User: I have a 73-residue minibinder for an acyl-CoA N-acyltransferase from Vibrio nigripulchritudo. How does it sit?

Target: MKFRLIKPEHDDFRFHCEQLKTAFANAVDPKTEFEEMRDAVQAQRASFYHLSGKGFSVRFVGQVRDKDYFVWALTGKGIIDATLKGIIPTVKACGYESITYGTYRKGMRRILSGLGFQSIQYQREAVATFHRLEV

Starting design: LPGLPPRARELAAKLRREEPGALREVYAAAAQPPPPSPFEFAAELFSLGFDSETVANAVELHRDIIAEQRRRQ

The predicted pose of the binder on its target:
């Protein structure tokens, strides 16, 4: 499998950002949240990866929050395998205590529940849901 | 079958034995100067075909090197 860091100075940065837009489709304000994520990547407050391997190809933006790795946005094919074979092992190897996904998508919530992630309540009025797994 | 290239298996064994210069060889195999973030470094090592134990050991050593360099200045 291969993690490719997608850097703001690279010619294909905008192309990769466009592929990630579907992660925000169900947000209250998809454009504003997408721009916040993009600005965070440009400011090096978050990192953007293309993770690919046999049977999976995903794009995700993540950041470290204390001892938790937060997956802010993720889209693509083979999300279960990308999470189990790529993202979780990398979080474990870094010595972080947990991984958390934020999502607006019902299908993603089902996937995370099936992988053993636990729903955590962030805000009563939040449209996004958050799912945490201790590693 | 481990699935690692033979050269990557050799580097993993050297790193597990803590051989002098093994981490420098890992940096060269990564084809870049060591990245500043542990996640970025770990992700690159997984892309080269190293297993989880080897990556965790390399990340720990990487943090120690960066922390030592910062203490000098």
């Amino acid at each position: 499998m291969k993690f490719r860091l997608i850097k703001p100075e690279h010619d294909d940065f905008r192309f990769h950002c466009e592929q990630l837009k579907t992660a925000f489709a169900n947000a209250v304000d998809p454009k504003t949240e997408f721009e916040e994520m993009r600005d965070a990547v440009q400011a090096q407050r978050a990192s953007f990866y293309h993770l690919s391997g046999k049977g999976f190809s995903v794009r995700f933006v993540g950041q470290v929050r204390d001892k938790d790795y937060f997956v802010w946005a993720l889209t693509g094919k083979g999300i279960i395998d990308a999470t189990l074979k790529g993202i979780i092992p990398t979080v474990k190897a870094c010595g972080y205590e947990s991984i958390t996904y934020g999502t607006y998508r019902k299908g993603m919530r089902r996937i995370l529940s099936g992988l053993g992630f636990q729903s955590i309540q962030y805000q009563r009025e939040a449209v996004a849901t958050f799912h945490r797994l201790e590693v | 079958l481990p699935g690692l290239p033979p050269r990557a298996r050799e580097l993993a064994a050297k790193l597990r034995r803590e051989e002098p210069g093994a981490l420098r060889e890992v940096y060269a195999a990564a084809a870049q100067p060591p990245p500043p973030s542990p996640f970025e470094f770990a992700a690159e090592l997984f892309s080269l075909g190293f297993d989880s134990e080897t990556v965790a050991n390399a990340v720990e050593l990487h943090r120690d090197i960066i922390a030592e360099q910062r203490r000098r200045q």

Expert: Every structure and effect discussed here is computed, with no binding measurements behind it. The binder uses its third and fourth helices. From the third, Phe39 nestles among the target's Phe3, Tyr49, Phe60, Tyr69, Thr90 and Cys94, with binder Glu40, Ala43, Phe46 and Ser47 covering nearby surface. From the fourth, Val55 and Ala56 rest on target Ala93, and Arg63 hydrogen-bonds to the backbone of target Cys94. This design is our first incumbent, the best so far.

User: Take binder alanine 42 to threonine, serine 47 to glutamine and alanine 56 to methionine. Ala42 grazes target Thr90 and Cys94, Ser47 touches Lys2 and hydrogen-bonds to Phe3's backbone, and Ala56 meets Ala93. Is complex formation favoured or disfavoured?

Expert: Strongly disfavoured, by prediction, and no reliable pose emerges. All three side chains grow, so crowding is plausible, though none can be blamed individually.

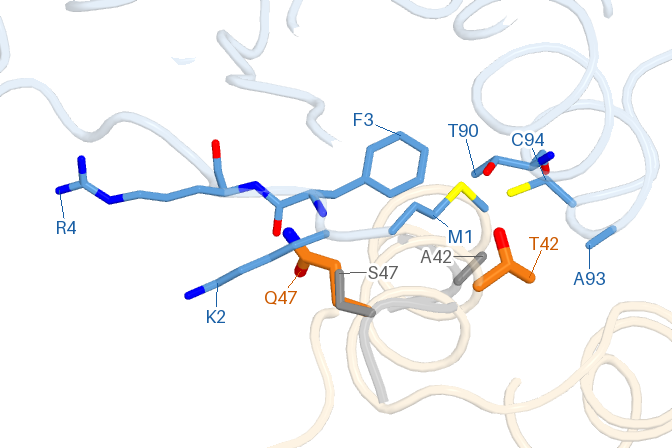
Serine 47 to glutamine and alanine 42 to threonine, overlaid on the earlier pose near target Lys2, Phe3, Thr90 and Cys94, with old side chains gray, new ones orange and target residues blue. In every panel, a dashed line is a polar contact in that particular model; the text goes by what most predictions agree on, which may be fewer bonds.

User: What verdict would you give binder alanine 43 to methionine with serine 47 to glutamate? Ala43 lies against target Phe3 and Tyr49, and Ser47 against Lys2 and Phe3's backbone.

Expert: Very unfavourable; predicted binding drops steeply, leaving no trustworthy placement. Small residues probably let this helix approach the target's strands, and longer ones may hold it away.

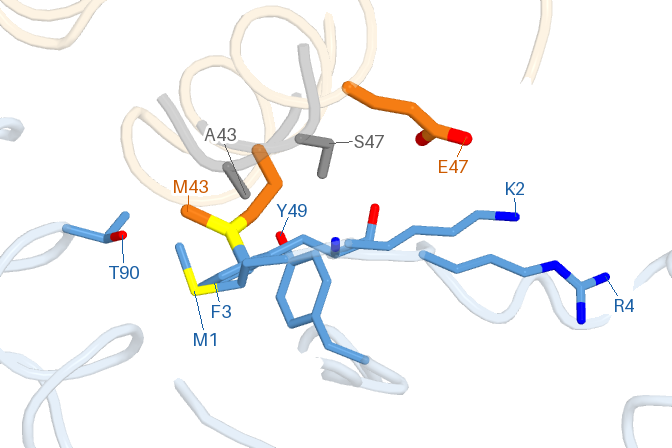
Alanine 43 to methionine and serine 47 to glutamate, near target Lys2, Phe3 and Tyr49.

User: Next is binder proline 38 to glycine with phenylalanine 46 to leucine. Pro38 skims target Cys94 and Tyr96, while Phe46 covers Met1, Phe3, Pro89, Thr90 and Ala93. Does this variant lose affinity?

Expert: Yes, a large loss is predicted, and the binder finds no convincing position. Leucine lacks the ring's broad face, while glycine may loosen the start of the helix. Either could be responsible.

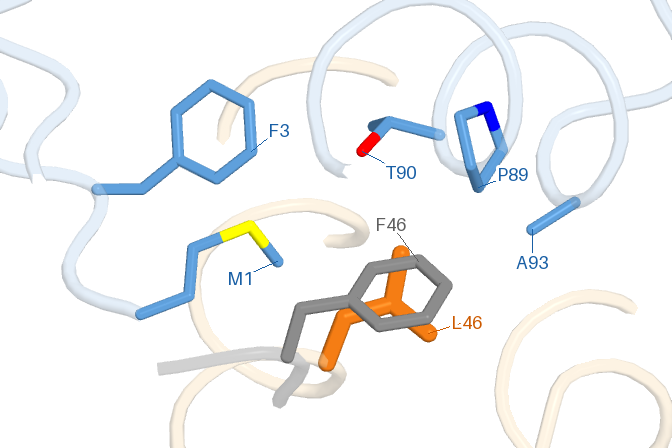
Phenylalanine 46 to leucine, near target Met1, Phe3, Pro89, Thr90 and Ala93.

User: I only have budget for variants that improve binding. Does binder glutamate 40 to isoleucine, valine 55 to threonine and alanine 56 to serine qualify? Glu40 touches target Leu5, and the other two touch Ala93.

Expert: It qualifies; predicted binding goes up, making this the incumbent. Ile40 reaches target Tyr49 as well as Leu5, and Thr55 and Ser56 stay on Ala93. Binder Phe46 leaves target Phe3, and binder Ser47 leaves Lys2. Extra hydrophobic packing might help, as might compact hydroxyl groups at a partly exposed edge, but their shares cannot be separated.

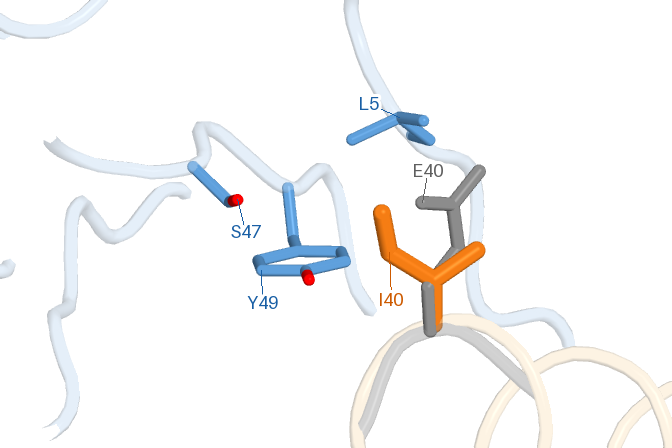
Glutamate 40 to isoleucine, near target Leu5, Ser47 and Tyr49.

User: Where does binder serine 37 to lysine with isoleucine 40 to glutamate stand relative to the incumbent? Ser37, in a loop, has no lasting target contact, and Ile40 touches Leu5 and Tyr49.

Expert: Ahead in predicted binding, so it takes over, carrying Lys37, Glu40, Thr55 and Ser56. Lys37 hydrogen-bonds to the backbone of target Gln44. Glu40 gives up Tyr49, keeps Leu5 and hydrogen-bonds to the target's Ser47, while the binder's own Ser47 now packs against Phe3. The new polar links probably secure this edge. Evidently isoleucine is not essential to the improvement.

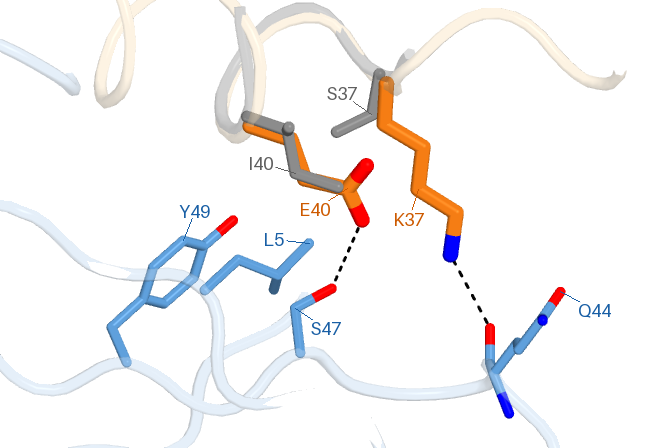
Isoleucine 40 to glutamate and serine 37 to lysine, near target Leu5, Gln44, Ser47 and Tyr49.

User: Classify binder phenylalanine 46 to methionine with arginine 63 to histidine as affinity-enhancing, affinity-reducing or neutral. Phe46 now covers target Met1, Pro89, Thr90 and Ala93, and Arg63 bonds to Cys94's backbone.

Expert: Strongly affinity-reducing, as modelled. Met46 touches target Met1, Phe3 and Thr90 but misses Pro89 and Ala93. His63 holds nothing steadily, perhaps being too short. Binder Ser47 shifts its packing from Phe3 to Lys2, and binder Ser52 bonds to Pro89's backbone, apparently without making up the losses.

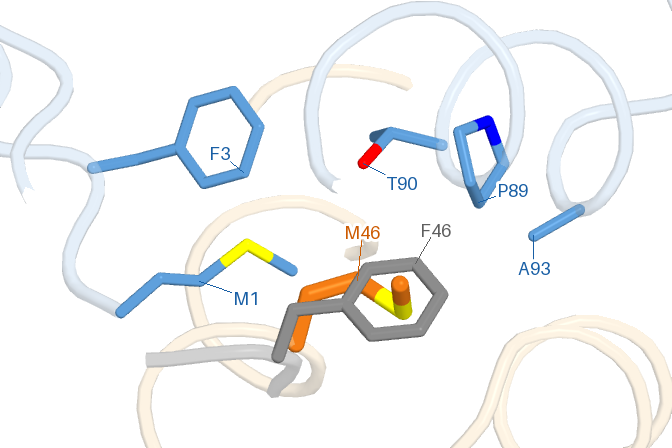
Phenylalanine 46 to methionine, near target Met1, Phe3, Pro89, Thr90 and Ala93.

User: Is complex formation favoured by binder phenylalanine 46 to tyrosine with serine 56 to alanine? Phe46 spans the patch from target Met1 to Ala93, and Ser56 touches Ala93.

Expert: It is predicted to be heavily disfavoured. Ala56 still meets Ala93, but Tyr46 keeps only Met1 and Thr90, and binder Ser47 stops packing on Phe3. I suspect the added hydroxyl fits poorly against Pro89 and Ala93, although removing serine's hydroxyl may also cost something.

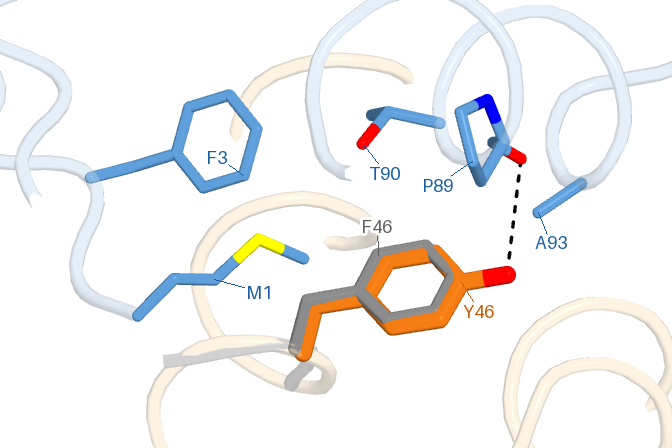
Phenylalanine 46 to tyrosine, near target Met1, Pro89, Thr90 and Ala93.

User: What is your verdict on binder alanine 43 to lysine with arginine 63 to glutamine? Ala43 sits on target Phe3, and Arg63 bonds to Cys94's backbone.

Expert: Unfavourable; computed binding falls sharply, and no dependable complex forms. Lysine puts a long, charged chain where a methyl group met an aromatic ring, and glutamine may not reach as arginine does.

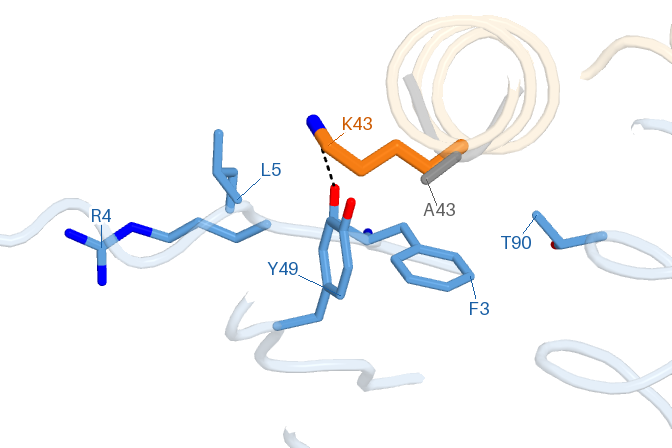
Alanine 43 to lysine, near target Phe3, Leu5 and Tyr49.

User: Is affinity lost with binder phenylalanine 46 to glutamine and serine 56 to asparagine? Phe46 lies over target Met1, Pro89, Thr90 and Ala93, the last shared with Ser56.

Expert: Yes, much of the predicted affinity goes, and the pose becomes uncertain. Both changes bring polar amides to a largely nonpolar surface, which probably offers little in exchange for the water they must shed.

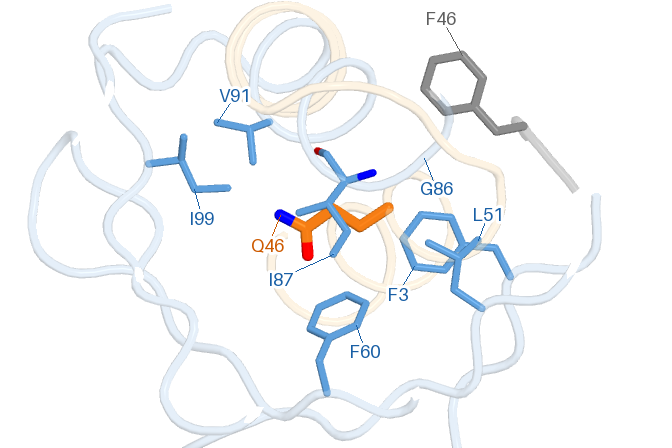
Phenylalanine 46 to glutamine, overlaid on the earlier pose, with target Phe3, Leu51, Phe60, Ile87 and Val91.

User: Would binder serine 47 to valine with serine 56 to valine earn a place in my budget? Ser47 packs on target Phe3 and bonds to its backbone, and Ser56 touches Ala93.

Expert: It wouldn't; expected binding goes far down, with no credible docking. Valine has no hydroxyl to offer the target's backbone, and its branched shape may crowd either site.

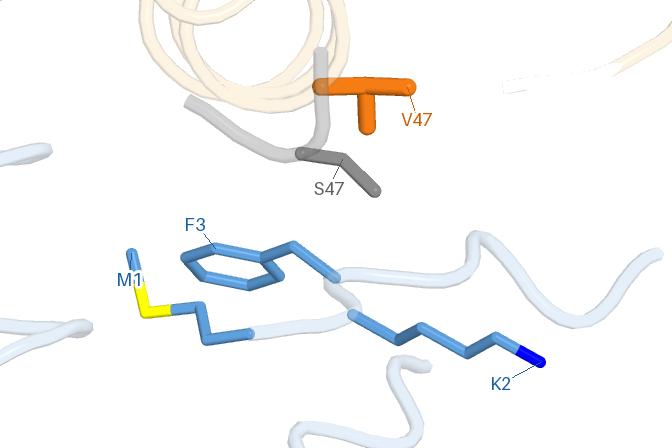
Serine 47 to valine, overlaid on the earlier pose near target Met1, Lys2 and Phe3.

User: Where does binder proline 38 to leucine with phenylalanine 39 to methionine stand against the incumbent? Pro38 brushes target Cys94 and Tyr96, and Phe39 contacts Phe3, Tyr49, Phe60, Tyr69, Thr90, Val91 and Cys94.

Expert: Far behind, by prediction. Leu38 packs on Cys94, but Met39 loses Phe3, Tyr49 and Phe60. Binder Phe46 slips from Pro89 and Ala93 onto Phe3, binder Ser47 loses its Phe3 packing, and Glu40 gains packing on target Ser47. Methionine probably cannot fill this aromatic pocket, though losing proline may contribute.

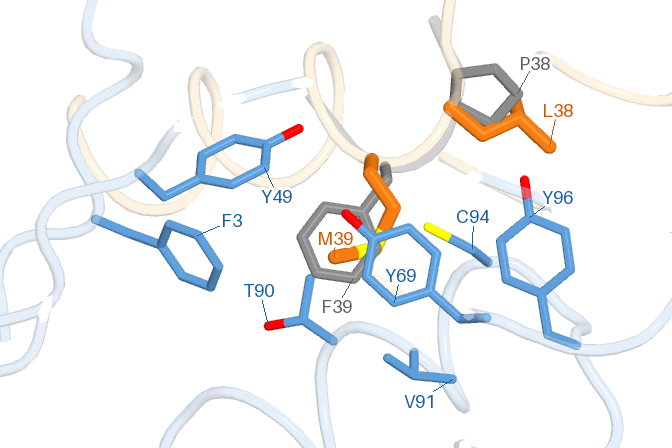
Phenylalanine 39 to methionine and proline 38 to leucine, near target Phe3, Tyr49, Tyr69, Cys94 and Tyr96.

User: How would you classify binder glutamate 40 to aspartate, alanine 42 to valine and arginine 63 to glutamate? Glu40 touches target Leu5 and bonds to target Ser47, Ala42 grazes Thr90 and Cys94, and Arg63 bonds to Cys94's backbone.

Expert: Markedly affinity-reducing in the prediction, with no settled pose. Aspartate shortens the reach, valine adds bulk, and glutamate cannot donate a hydrogen bond as arginine does. Any of these could matter.

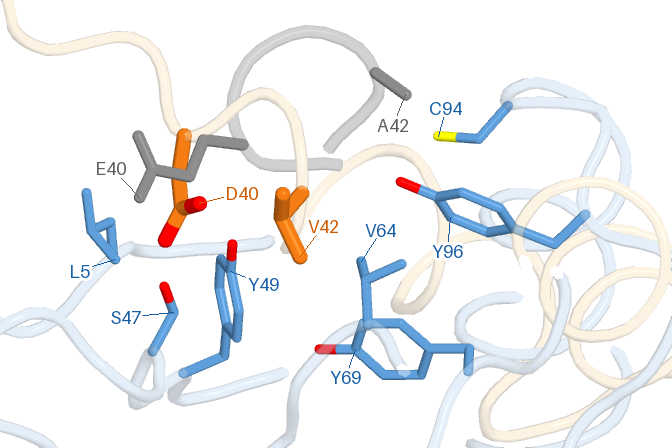
Glutamate 40 to aspartate and alanine 42 to valine, overlaid on the earlier pose near target Leu5, Ser47, Tyr49 and Cys94.

User: Do binder glutamate 40 to glycine and arginine 63 to tyrosine favour complex formation? The old residues hold target Leu5 and Ser47, and Cys94's backbone, respectively.

Expert: They are predicted to disfavour it greatly, and the binder cannot be placed with confidence. Glycine removes a contacting side chain and may weaken the helix, while tyrosine's rigid ring may be unable to reproduce arginine's bond.

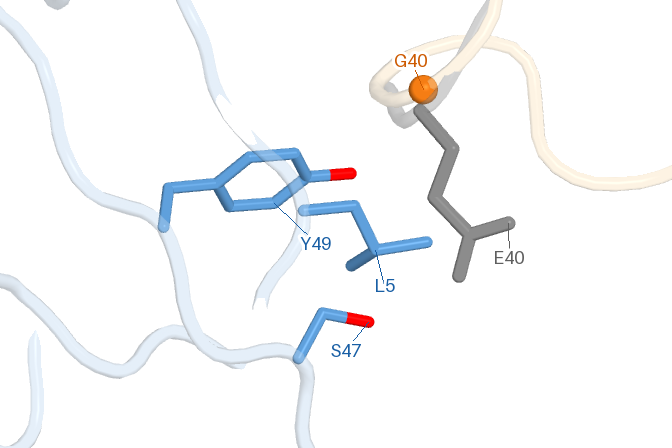
Glutamate 40 to glycine, near target Leu5, Ser47 and Tyr49.

User: What verdict goes to binder glutamate 40 to glutamine with phenylalanine 46 to tyrosine? Glu40 engages target Leu5 and Ser47, and Phe46 engages Met1, Pro89, Thr90 and Ala93.

Expert: Very unfavourable; modelled binding goes well down. Gln40 only skims Leu5 and Tyr49, and Tyr46 touches just Met1 and Phe3. Binder Pro38 gains packing on Cys94, but Lys37 loses its Gln44 bond, Thr55 leaves Ala93, and binder Ser47 stops packing on Phe3. Both tyrosine variants abandon Pro89 and Ala93, which suggests the hydroxyl displaces the ring.

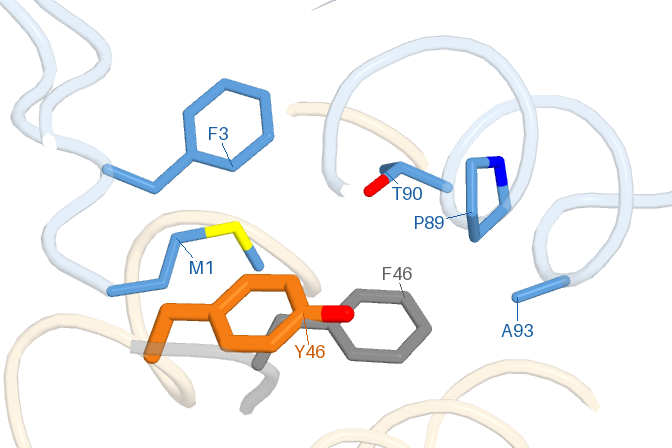
Phenylalanine 46 to tyrosine, near target Met1, Phe3, Pro89 and Ala93.

User: Does binder proline 38 to leucine with serine 56 to aspartate lose affinity? Pro38 lightly meets target Cys94 and Tyr96, and Ser56 rests on Ala93.

Expert: Yes, a large loss is expected, with no clear binding pose. A charge against Ala93 could be costly. Leu38 also appears in an earlier weakened variant, so it remains suspect too.

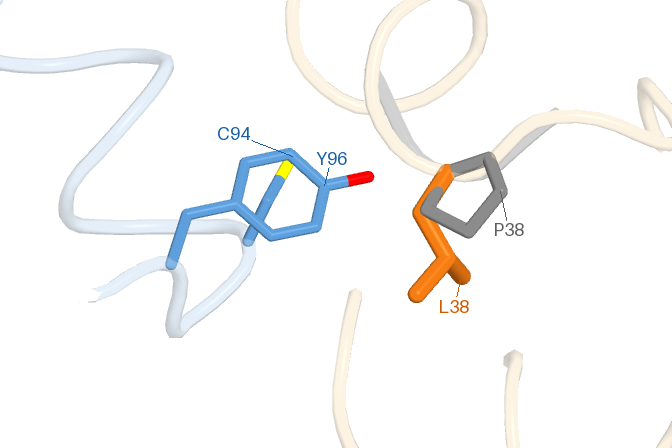
Proline 38 to leucine, near target Cys94 and Tyr96.

User: Does binder phenylalanine 39 to tyrosine, glutamate 40 to isoleucine and arginine 63 to lysine qualify for my budget? Phe39 fills the target's aromatic pocket, Glu40 meets target Leu5 and Ser47, and Arg63 bonds to Cys94's backbone.

Expert: It doesn't; predicted binding plunges, and no placement is reliable. Isoleucine featured in an earlier incumbent, so I lean toward a hydroxyl crowding the pocket or lysine failing to replace arginine's broad donor group.

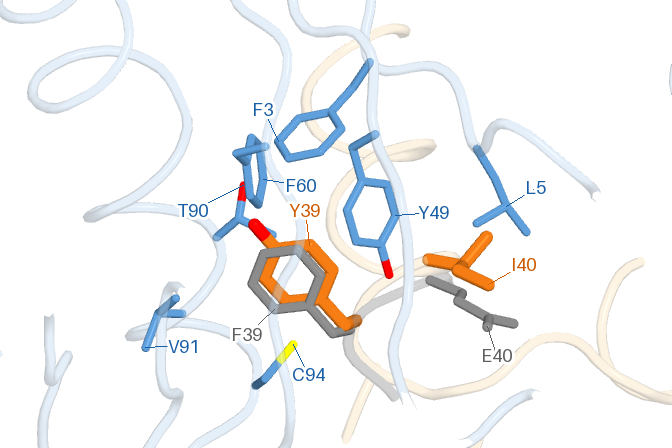
Phenylalanine 39 to tyrosine and glutamate 40 to isoleucine, near target Phe3, Leu5, Tyr49 and Phe60.

User: Which design is best overall, and what does this target want?

Expert: The best carries serine 37 to lysine, valine 55 to threonine and alanine 56 to serine. Its modelled interface is confident, and its predicted binding is far better than the starting design's.

Final design: LPGLPPRARELAAKLRREEPGALREVYAAAAQPPPPKPFEFAAELFSLGFDSETTSNAVELHRDIIAEQRRRQ

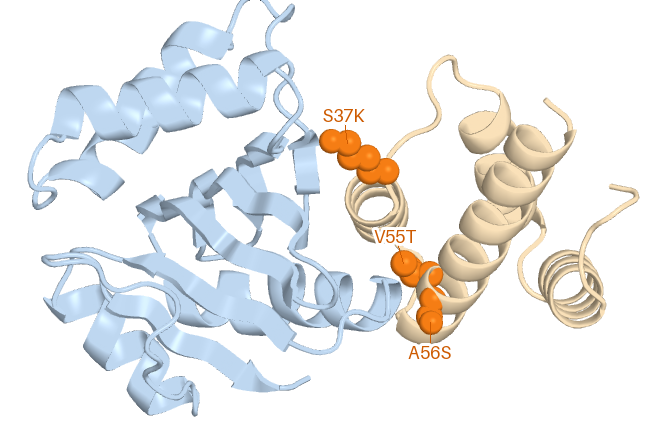
The whole final complex, with the target pale blue, the binder pale orange and side chains differing from the start as orange spheres.

The predictions favour two binder phenylalanines: Phe39 in the pocket lined by target Phe3, Tyr49, Phe60 and Tyr69, and Phe46 across Met1, Pro89, Thr90 and Ala93. Around them they favour small residues, with binder Ala43 and Ser47 against target Phe3, and Thr55 and Ser56 against Ala93. At the edges they favour long polar side chains, with binder Lys37 bonding to the backbone of target Gln44, Glu40 to target Ser47, and Arg63 to the backbone of Cys94.

They argue against replacing either phenylalanine, even with tyrosine, enlarging binder positions 42, 43, 47 or 56 beyond these residues, and giving up Pro38 or Arg63. Every variant combines changes, so these preferences are inferred from recurring patterns.